# A nanobody against 5-hydroxyisourate hydrolase

The surface we are covering on 5-hydroxyisourate hydrolase, from Agaricomycetes, is a stretch of beta strands and the loops around them. It offers leucines and a tyrosine for nonpolar contact, along with serines, histidines and arginines for polar partners.

The target sequence is: MSRSPITCHILDSSLGKPAAGVQVRLQECKPSTTNVDVWESLAEGETDSDGRCTNLLPVSTSLRAGGLYKMVFKVKPYFEQSDRKCFYPWVEIPFEVVNAEEHYHIPLLISPYSYTTYRGS

Our binder is a nanobody, and it starts as: QLQLVESGGGLVQPGGSLRLSCEASGSTISDYLMAWYRQAPGKQRELVAWIIIPGDTLYADSVKGRFTISRDNAKNTVYLQMNSLRPEDTAIYYCAAINIGGEDGPFHWGKGTPVTVSS

Computed backbone of the complex, before any changes:
């Protein structure tokens, strides 16, 4: 089954549950002939009841091979909904697309005081 | 299918020690982030400790210096050594296996083992 080329999954590690309703943004570093990095927003979304965002880009979207992308996770409002103060105003996870034909899944475990990501399968 | 069974809970006096075990079956734990959570009556479940491959650990502030998480992948088992126990450590302790790269649900939970710290 065809999938959006970039997906994410956010879990609340402190409570042991999916982190639903987290606003996310996908950005791409624009190619440039200058030494100034420019990030362009490609998509925005919100995690579902399972903590997933699986439709950020149309399935037909081609990623740029060798391109640099990042996910921005608006985690602080999520914690504030349960009266928890979060040290992080947001979390950014940059990644490189080496093979544009691959699917890229960005997992994130969050708590008010730490976050963890790793390359999942 | 991954199954987790906790053991080692019980009644202990303040200042005492317990060692919890979580034995996995149906799959190896080597590919999972492993954790202990606990839930006291009327409270939300909270993270106690977790251990990342290869042995990177994190502890809740309330247990730092008293609790130690470890794993033995050859025995497919995770441990929680609990020292200097306090009445506020009273809870049901749950083992969890976490894999957020997969398409199935990311958490696999044991049934829990009760720990009571009381004089």
């Amino acid at each position: 089954m065809s999938r959006s080329p970039i997906t994410c999954h956010i879990l609340d590690s402190s409570l042991g549950k999916p982190a639903a309703g987290v606003q996310v943004r996908l950005q791409e570093c624009k190619p440039s002939t200058t030494n100034v990095d420019v990030w362009e927003s490609l998509a925005e979304g919100e995690t579902d009841s399972d903590g997933r965002c699986t439709n950020l880009l149309p399935v037909s979207t081609s990623l740029r091979a060798g391109g640099l992308y990042k996910m921005v996770f608006k985690v602080k409002p999520y914690f504030e909904q349960s009266d928890r103060k979060c040290f992080y105003p947001w979390v950014e996870i940059p990644f490189e697309v080496v093979n544009a034909e691959e699917h890229y899944h960005i997992p994130l475990l969050i708590s008010p005081y730490s976050y963890t990501t790793y390359r999942g399968s | 299918q991954l199954q987790l069974v906790e053991s080692g809970g019980g009644l202990v006096q303040p200042g005492g020690s317990l060692r919890l075990s979580c034995e996995a079956s149906g799959s190896t734990i080597s590919d999972y982030l492993m954790a202990w959570y606990r839930q006291a009556p009327g409270k939300q479940r909270e993270l106690v400790a977790w251990i990342i491959i290869p042995g990177d650990t994190l502890y809740a502030d309330s247990v730092k210096g008293r609790f130690t998480i470890s794993r033995d992948n050859a025995k497919n088992t995770v441990y929680l050594q609990m020292n200097s126990l306090r009445p506020e450590d009273t809870a049901i302790y749950y083992c969890a296996a976490i894999n957020i790269g997969g398409e199935d649900g990311p958490f696999h939970w044991g049934k829990g083992t009760p720990v009571t710290v009381s004089s």

Numbering runs sequentially along each chain, without an antibody scheme. Each variant is made from the parent sequence, meaning the best design so far. All the structures and outcomes are computed predictions, and none has been checked by experiment.

At the start, the binder's framework residues Y37, Q44, R45 and L47 meet the target from S13 to G16. W50, in the binder's CDR2 loop, rests on target S13, L109 and T116, while CDR3 reaches across target L11 toward R3 and R52.

## CDR2 and CDR3 over the strands

We begin in CDR2 with I52L/I53Y. Binder I52 only grazes target T116, and I53 has no lasting partner. With this pair, the predicted hold on the target is essentially unchanged. Neither new side chain settles on the target. Binder E103 gains a hydrogen bond to target H103 while binder I100 loses contacts, and these shifts may offset each other.

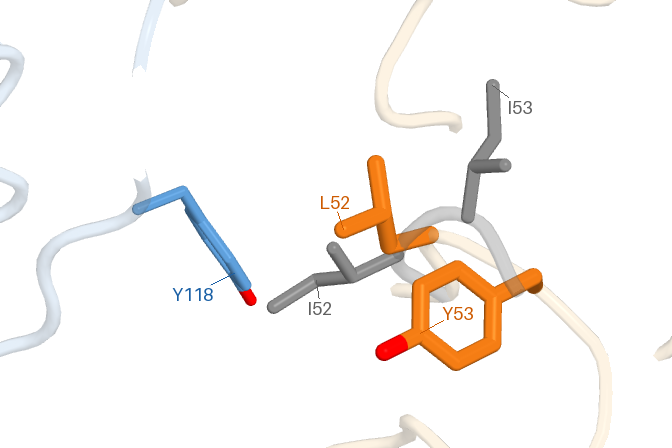
I52L/I53Y near target Y118, with the old binder laid onto the new pose; old side chains are gray, new ones orange and target residues blue. In every panel, a dashed line is a polar contact in that particular model; the description keeps to bonds found in a majority of the models.

Next is I100F/P106L, in CDR3. Binder I100 lies against target L11, P107, L109 and Y118, and P106 against target H9 and L11. Our forecast for this pair: a probable wash. The phenylalanine keeps that patch and adds target L108, but the leucine makes no stable contact, so a gain may be cancelling a loss.

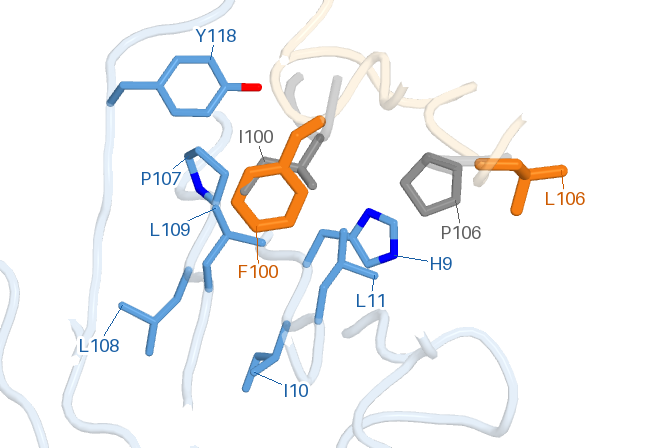
I100F/P106L with target H9, L11, P107, L108, L109 and Y118.

I100T/G101T replaces the same isoleucine and a glycine that brushes target H105. Here the model expects binding to hold. T100 still meets target P107 and Y118, and a hydrogen bond to that tyrosine may make up for its smaller nonpolar surface.

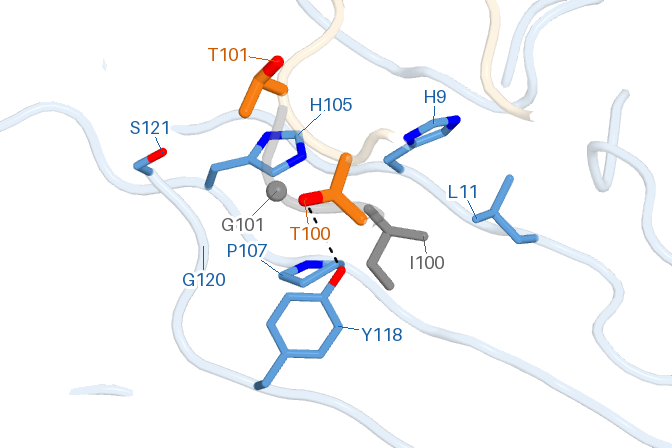
I100T/G101T with target H105, P107 and Y118.

## The patch around target L11

F107Q replaces a binder ring that sits on target L11, G16 and K17. Due to this replacement, the predicted interaction is undermined. The model cannot place the variant reliably, so we have no new contacts to read. Plausibly, a flexible, polar glutamine is a poor substitute for a broad nonpolar face.

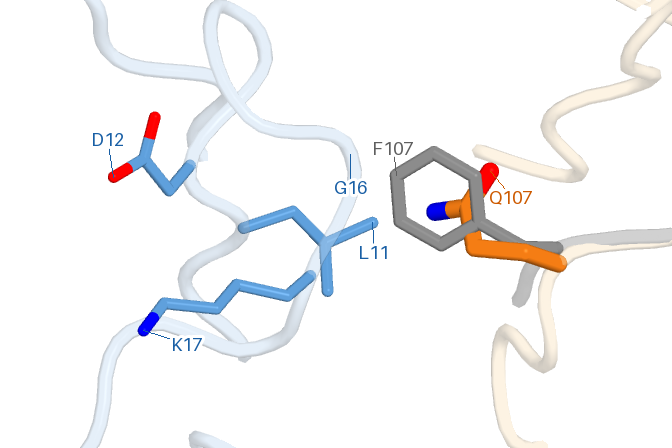
F107Q, laid onto the earlier design's pose, with target L11, D12, G16 and K17.

I100P/F107M changes both the isoleucine and the ring that lie against target L11. With these replacements, the modelled grip loosens, and the binder's position is uncertain. Methionine may fit less well than the ring, or proline may distort the loop; we cannot separate the two.

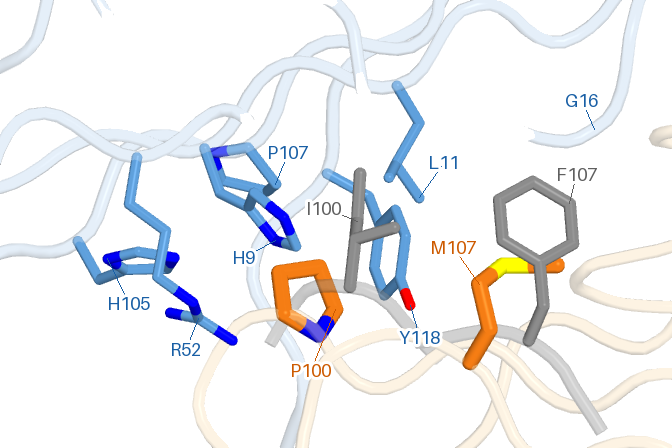
I100P/F107M with target L11, G16, P107 and Y118.

## Between target S114, Y118 and R52

In I52L/L58K, the old residues only skim the target, I52 at T116 and L58 at S114. The prediction for this pair: a probable improvement, and it becomes the parent sequence. L52 now leans on target Y118, while K58 remains at the fringe of target S114. The leucine's shape may suit the tyrosine, but it brought no gain alongside I53Y, so neither replacement earns sole credit.

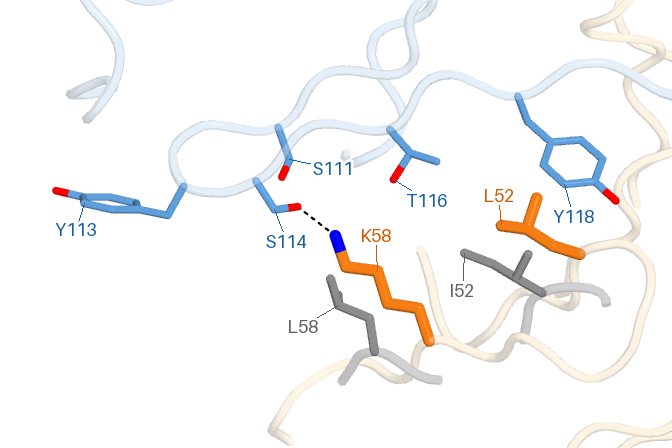
I52L/L58K with target S111, S114, T116 and Y118.

D104E/F107R alters an aspartate that grazes target R52, plus the ring on target L11, G16 and K17. For this variant, the model expects binding to fall sharply, and it finds no dependable arrangement. A charge on that leucine patch is a likely cause, though D104E may contribute.

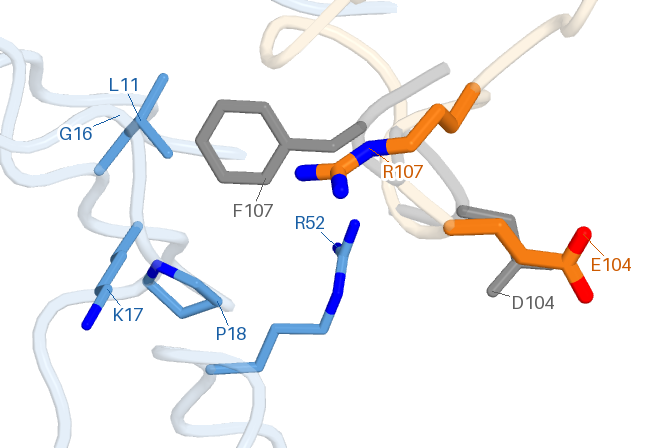
D104E/F107R with target L11, G16, K17 and R52.

Now take P54F/I100V. Binder P54 has no regular partner, and I100 touches target P107, L109 and Y118. The computed interaction is undisturbed by the change. F54 stays unengaged, while V100 retains target P107 and Y118 and makes backbone hydrogen bonds to target H9 and H105. A smaller side chain seems sufficient here.

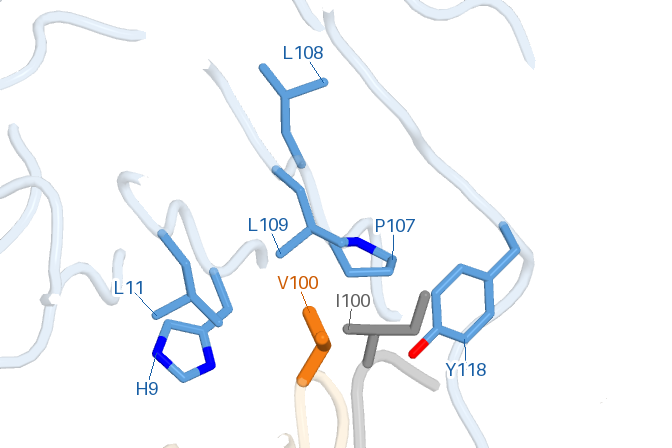
I100V with target H9, P107, L109 and Y118.

I53W/G102Y replaces an isoleucine that now rests on target Y118 and a glycine just reaching target R52 and H105. With both aromatics, the predicted hold stays about the same. Y102 spreads over target R3, T7, T54 and H103, while W53 leaves the tyrosine. Extra contact evidently need not mean a better prediction.

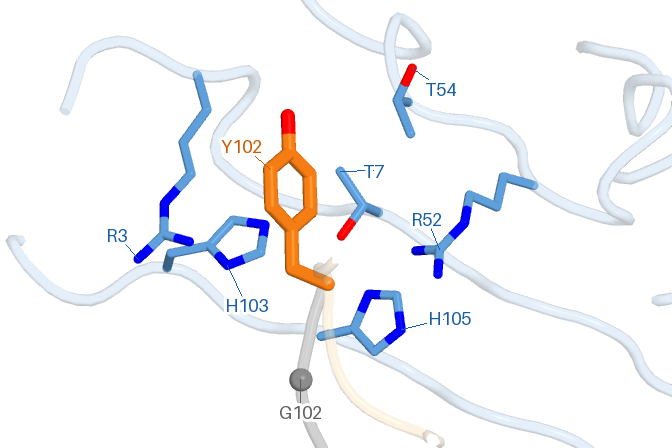
G102Y with target R3, T7, R52, T54 and H103.

D31G/I53L pairs a CDR1 aspartate that has no stable contact with that same isoleucine on target Y118. The expected effect: probably a wash. Neither new residue engages the target, which suggests that the isoleucine's contact is dispensable.

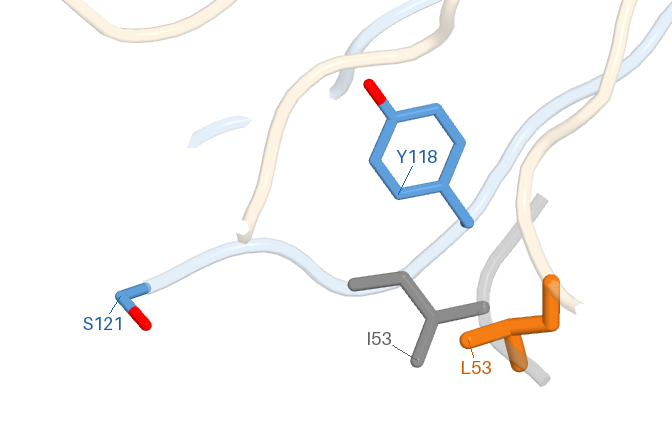
I53L near target Y118 and S121.

D31P/E103L changes the free aspartate and a glutamate whose backbone bonds to target R52. For this pair, the model expects binding to stay level. P31 finds no partner and L103 only brushes target R52, so this parent seems to depend little on the glutamate.

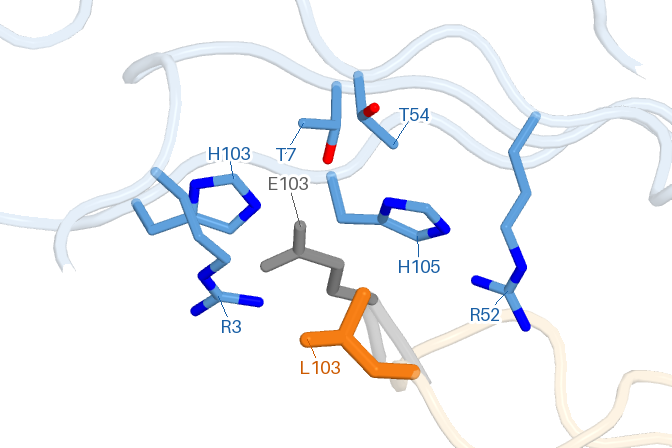
E103L with target R3, T7, R52 and H103.

I53Y, on its own, replaces the isoleucine lying against target Y118. It leaves the modelled interaction undisturbed. The new tyrosine makes no lasting contact, our cleanest sign that binder position 53 contributes little.

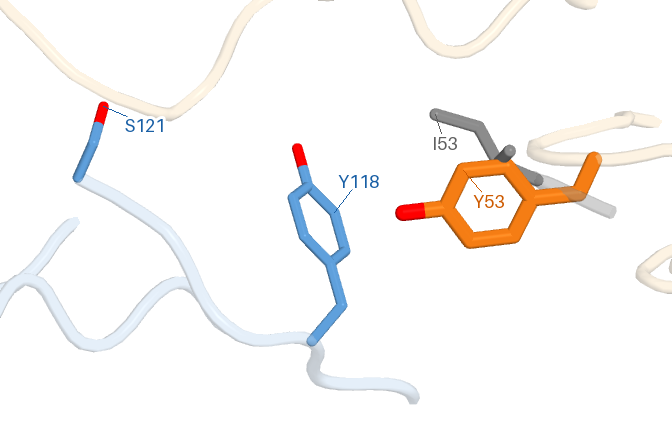
I53Y near target Y118 and S121.

L52Y/P54S changes the neighbours on either side: the leucine on target Y118 and the unengaged proline. With this pair, the predicted hold loosens, and no trustworthy pose emerges. Tyrosine may be too bulky at 52, or serine may relax the loop, although position 54 did tolerate phenylalanine.

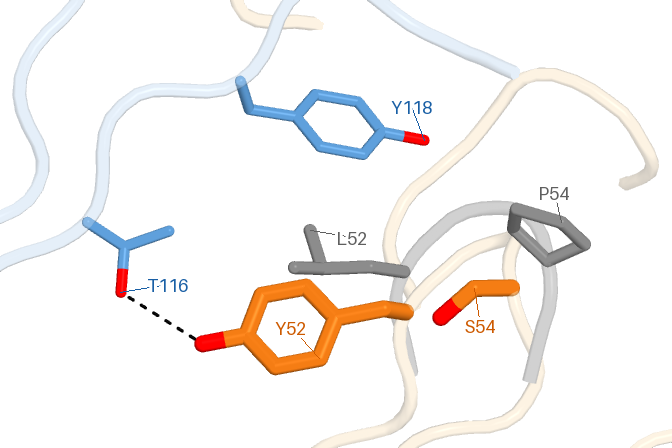
L52Y/P54S near target T116 and Y118.

## CDR3 between target R3 and the C-terminal tail

G101L/G102N replaces two glycines that lightly touch target H105, the second also reaching target R52. The forecast: a probable wash. L101 lies along target Y118 and G120, and binder E103 gains hydrogen bonds to target T7 and H103, while N102 has no partner. The contacts do not explain the lack of benefit.

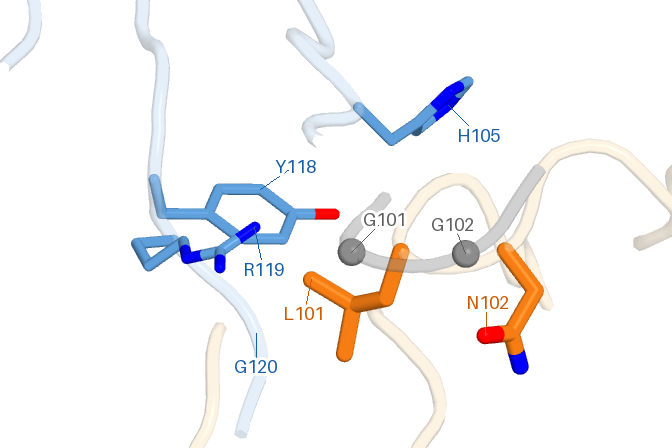
G101L/G102N with target H105, Y118, R119 and G120.

G102D changes only the glycine beside target R52 and H105. For this replacement, the model expects binding to rise, and we carry it forward. D102 forms a salt bridge with target R3, hydrogen-bonds to target H103 and rests against target H105, while its backbone bonds to target R52. Since variants with tyrosine or asparagine here made no headway, negative charge is the likely advantage beside these arginines.

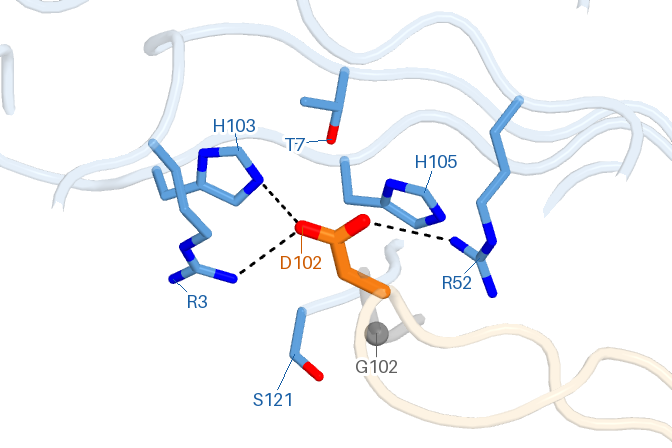
G102D with target R3, R52, H103 and H105.

Then comes G101L/P106R. In this parent, the backbone of G101 bonds to target R52, and P106 sits on target H9 and L11. Due to this pair, the predicted interaction is greatly reinforced, and we have a new parent sequence.

L101 covers target Y118, R119 and G120, whereas R106 merely grazes target R52. Binder I98 reaches target L11 and K58 bonds to target S111, though binder W50 and I100 give up some packing. G101L brought no gain with G102N, so the benefit may come from the loop resettling around this particular combination.

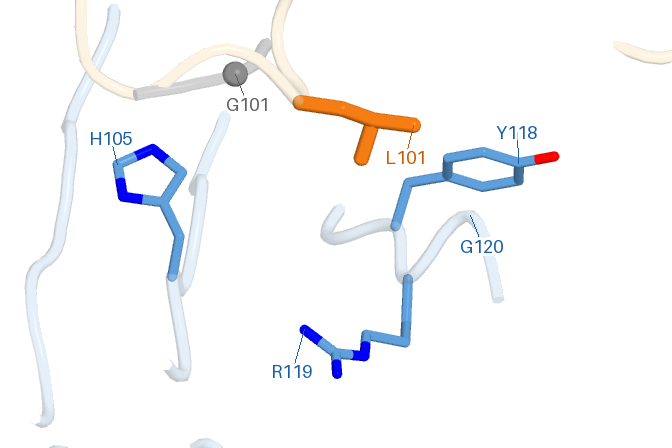
G101L with target H105, Y118, R119 and G120.

## The strand face and its rim

W50Y/F107Q replaces a tryptophan that now just skims target T116, and the ring on target L11, G16 and K17. With these changes, the modelled grip slackens. Y50 meets target L109 and bonds to target T116, but Q107 hardly engages its patch, and binder E103 loses hydrogen bonds. Losing the ring is the likelier cause, given how F107Q fared alone.

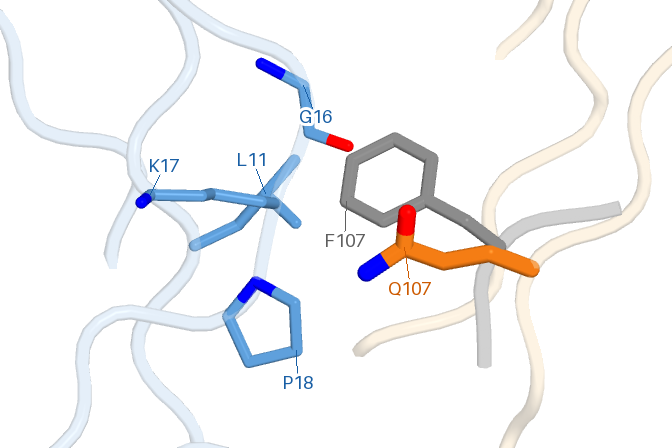
F107Q with target L11, G16, K17 and P18.

I53Y returns, in a parent where the isoleucine has no steady partner. Its predicted effect on binding: probably none. The tyrosine also stays unengaged, as we might expect at a peripheral position.

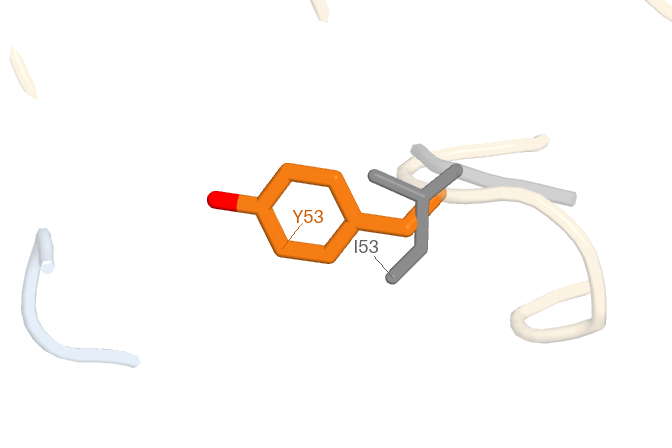
I53Y, with no target residue close enough to be drawn.

G105R/R106L replaces a glycine whose backbone bonds to target R52 and an arginine that brushes the same residue. For this pair, the model expects binding to fall steeply. L106 lands on target H9 and L11, but the backbone bond at 105 disappears, as do K58's bonds to the target serines and I98's contact with target L11. Arginine at 105 may strain the loop or repel target R52, and removing binder R106 may also matter.

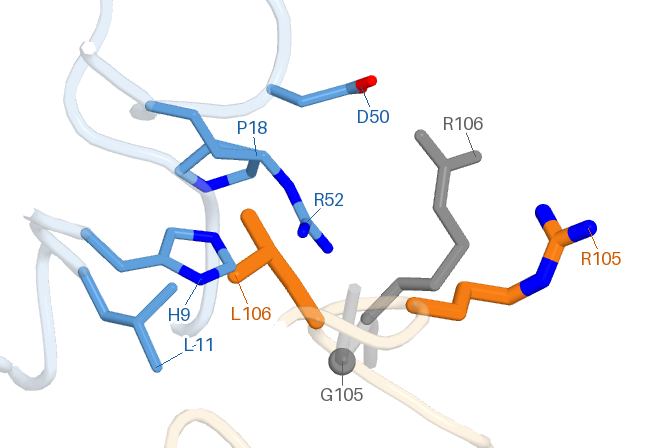
G105R/R106L with target H9, L11, D50 and R52.

## The whole interface

The best design overall carries I52L/L58K/G101L/G102D/P106R. It is predicted to bind far better than the start, with moderate confidence in the modelled interface.

Its sequence is: QLQLVESGGGLVQPGGSLRLSCEASGSTISDYLMAWYRQAPGKQRELVAWILIPGDTKYADSVKGRFTISRDNAKNTVYLQMNSLRPEDTAIYYCAAINILDEDGRFHWGKGTPVTVSS

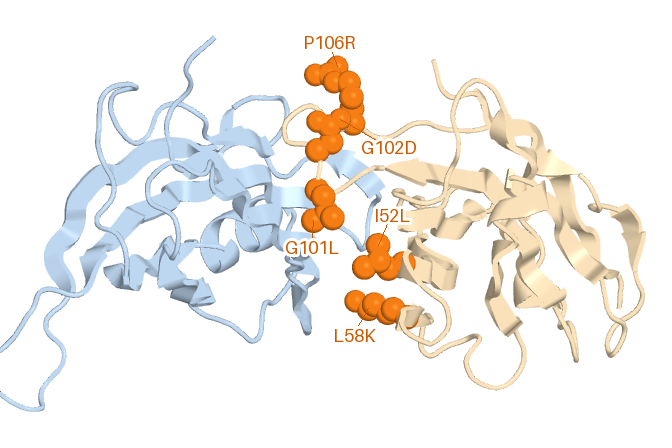
The final complex, with the target pale blue, the binder pale orange and side chains that differ from the start as orange spheres.

So what does this target want? The predictions favor phenylalanine at binder position 107, over target L11, G16 and K17. They favor leucines at 52 and 101 against target Y118, in company with K58, which bonds to target S111 and S114, and with R106; these gains all came in pairs. They also favor acidic side chains near target R3: aspartate at 102 helps on its own, although binder E103 holds the salt bridge in the final model. Binder Y37, Q44, R45 and L47 clasp target S13 to G16, but were never varied.

Binder positions 31 and 53 appear permissive, and 100 accepts phenylalanine, valine or threonine in the pairs tried. The predictions argue against glutamine at 107, and against the combinations that put arginine or methionine there, proline at 100 or tyrosine at 52. They also favor keeping G105 and R106 together, with the glycine's backbone free to meet target R52.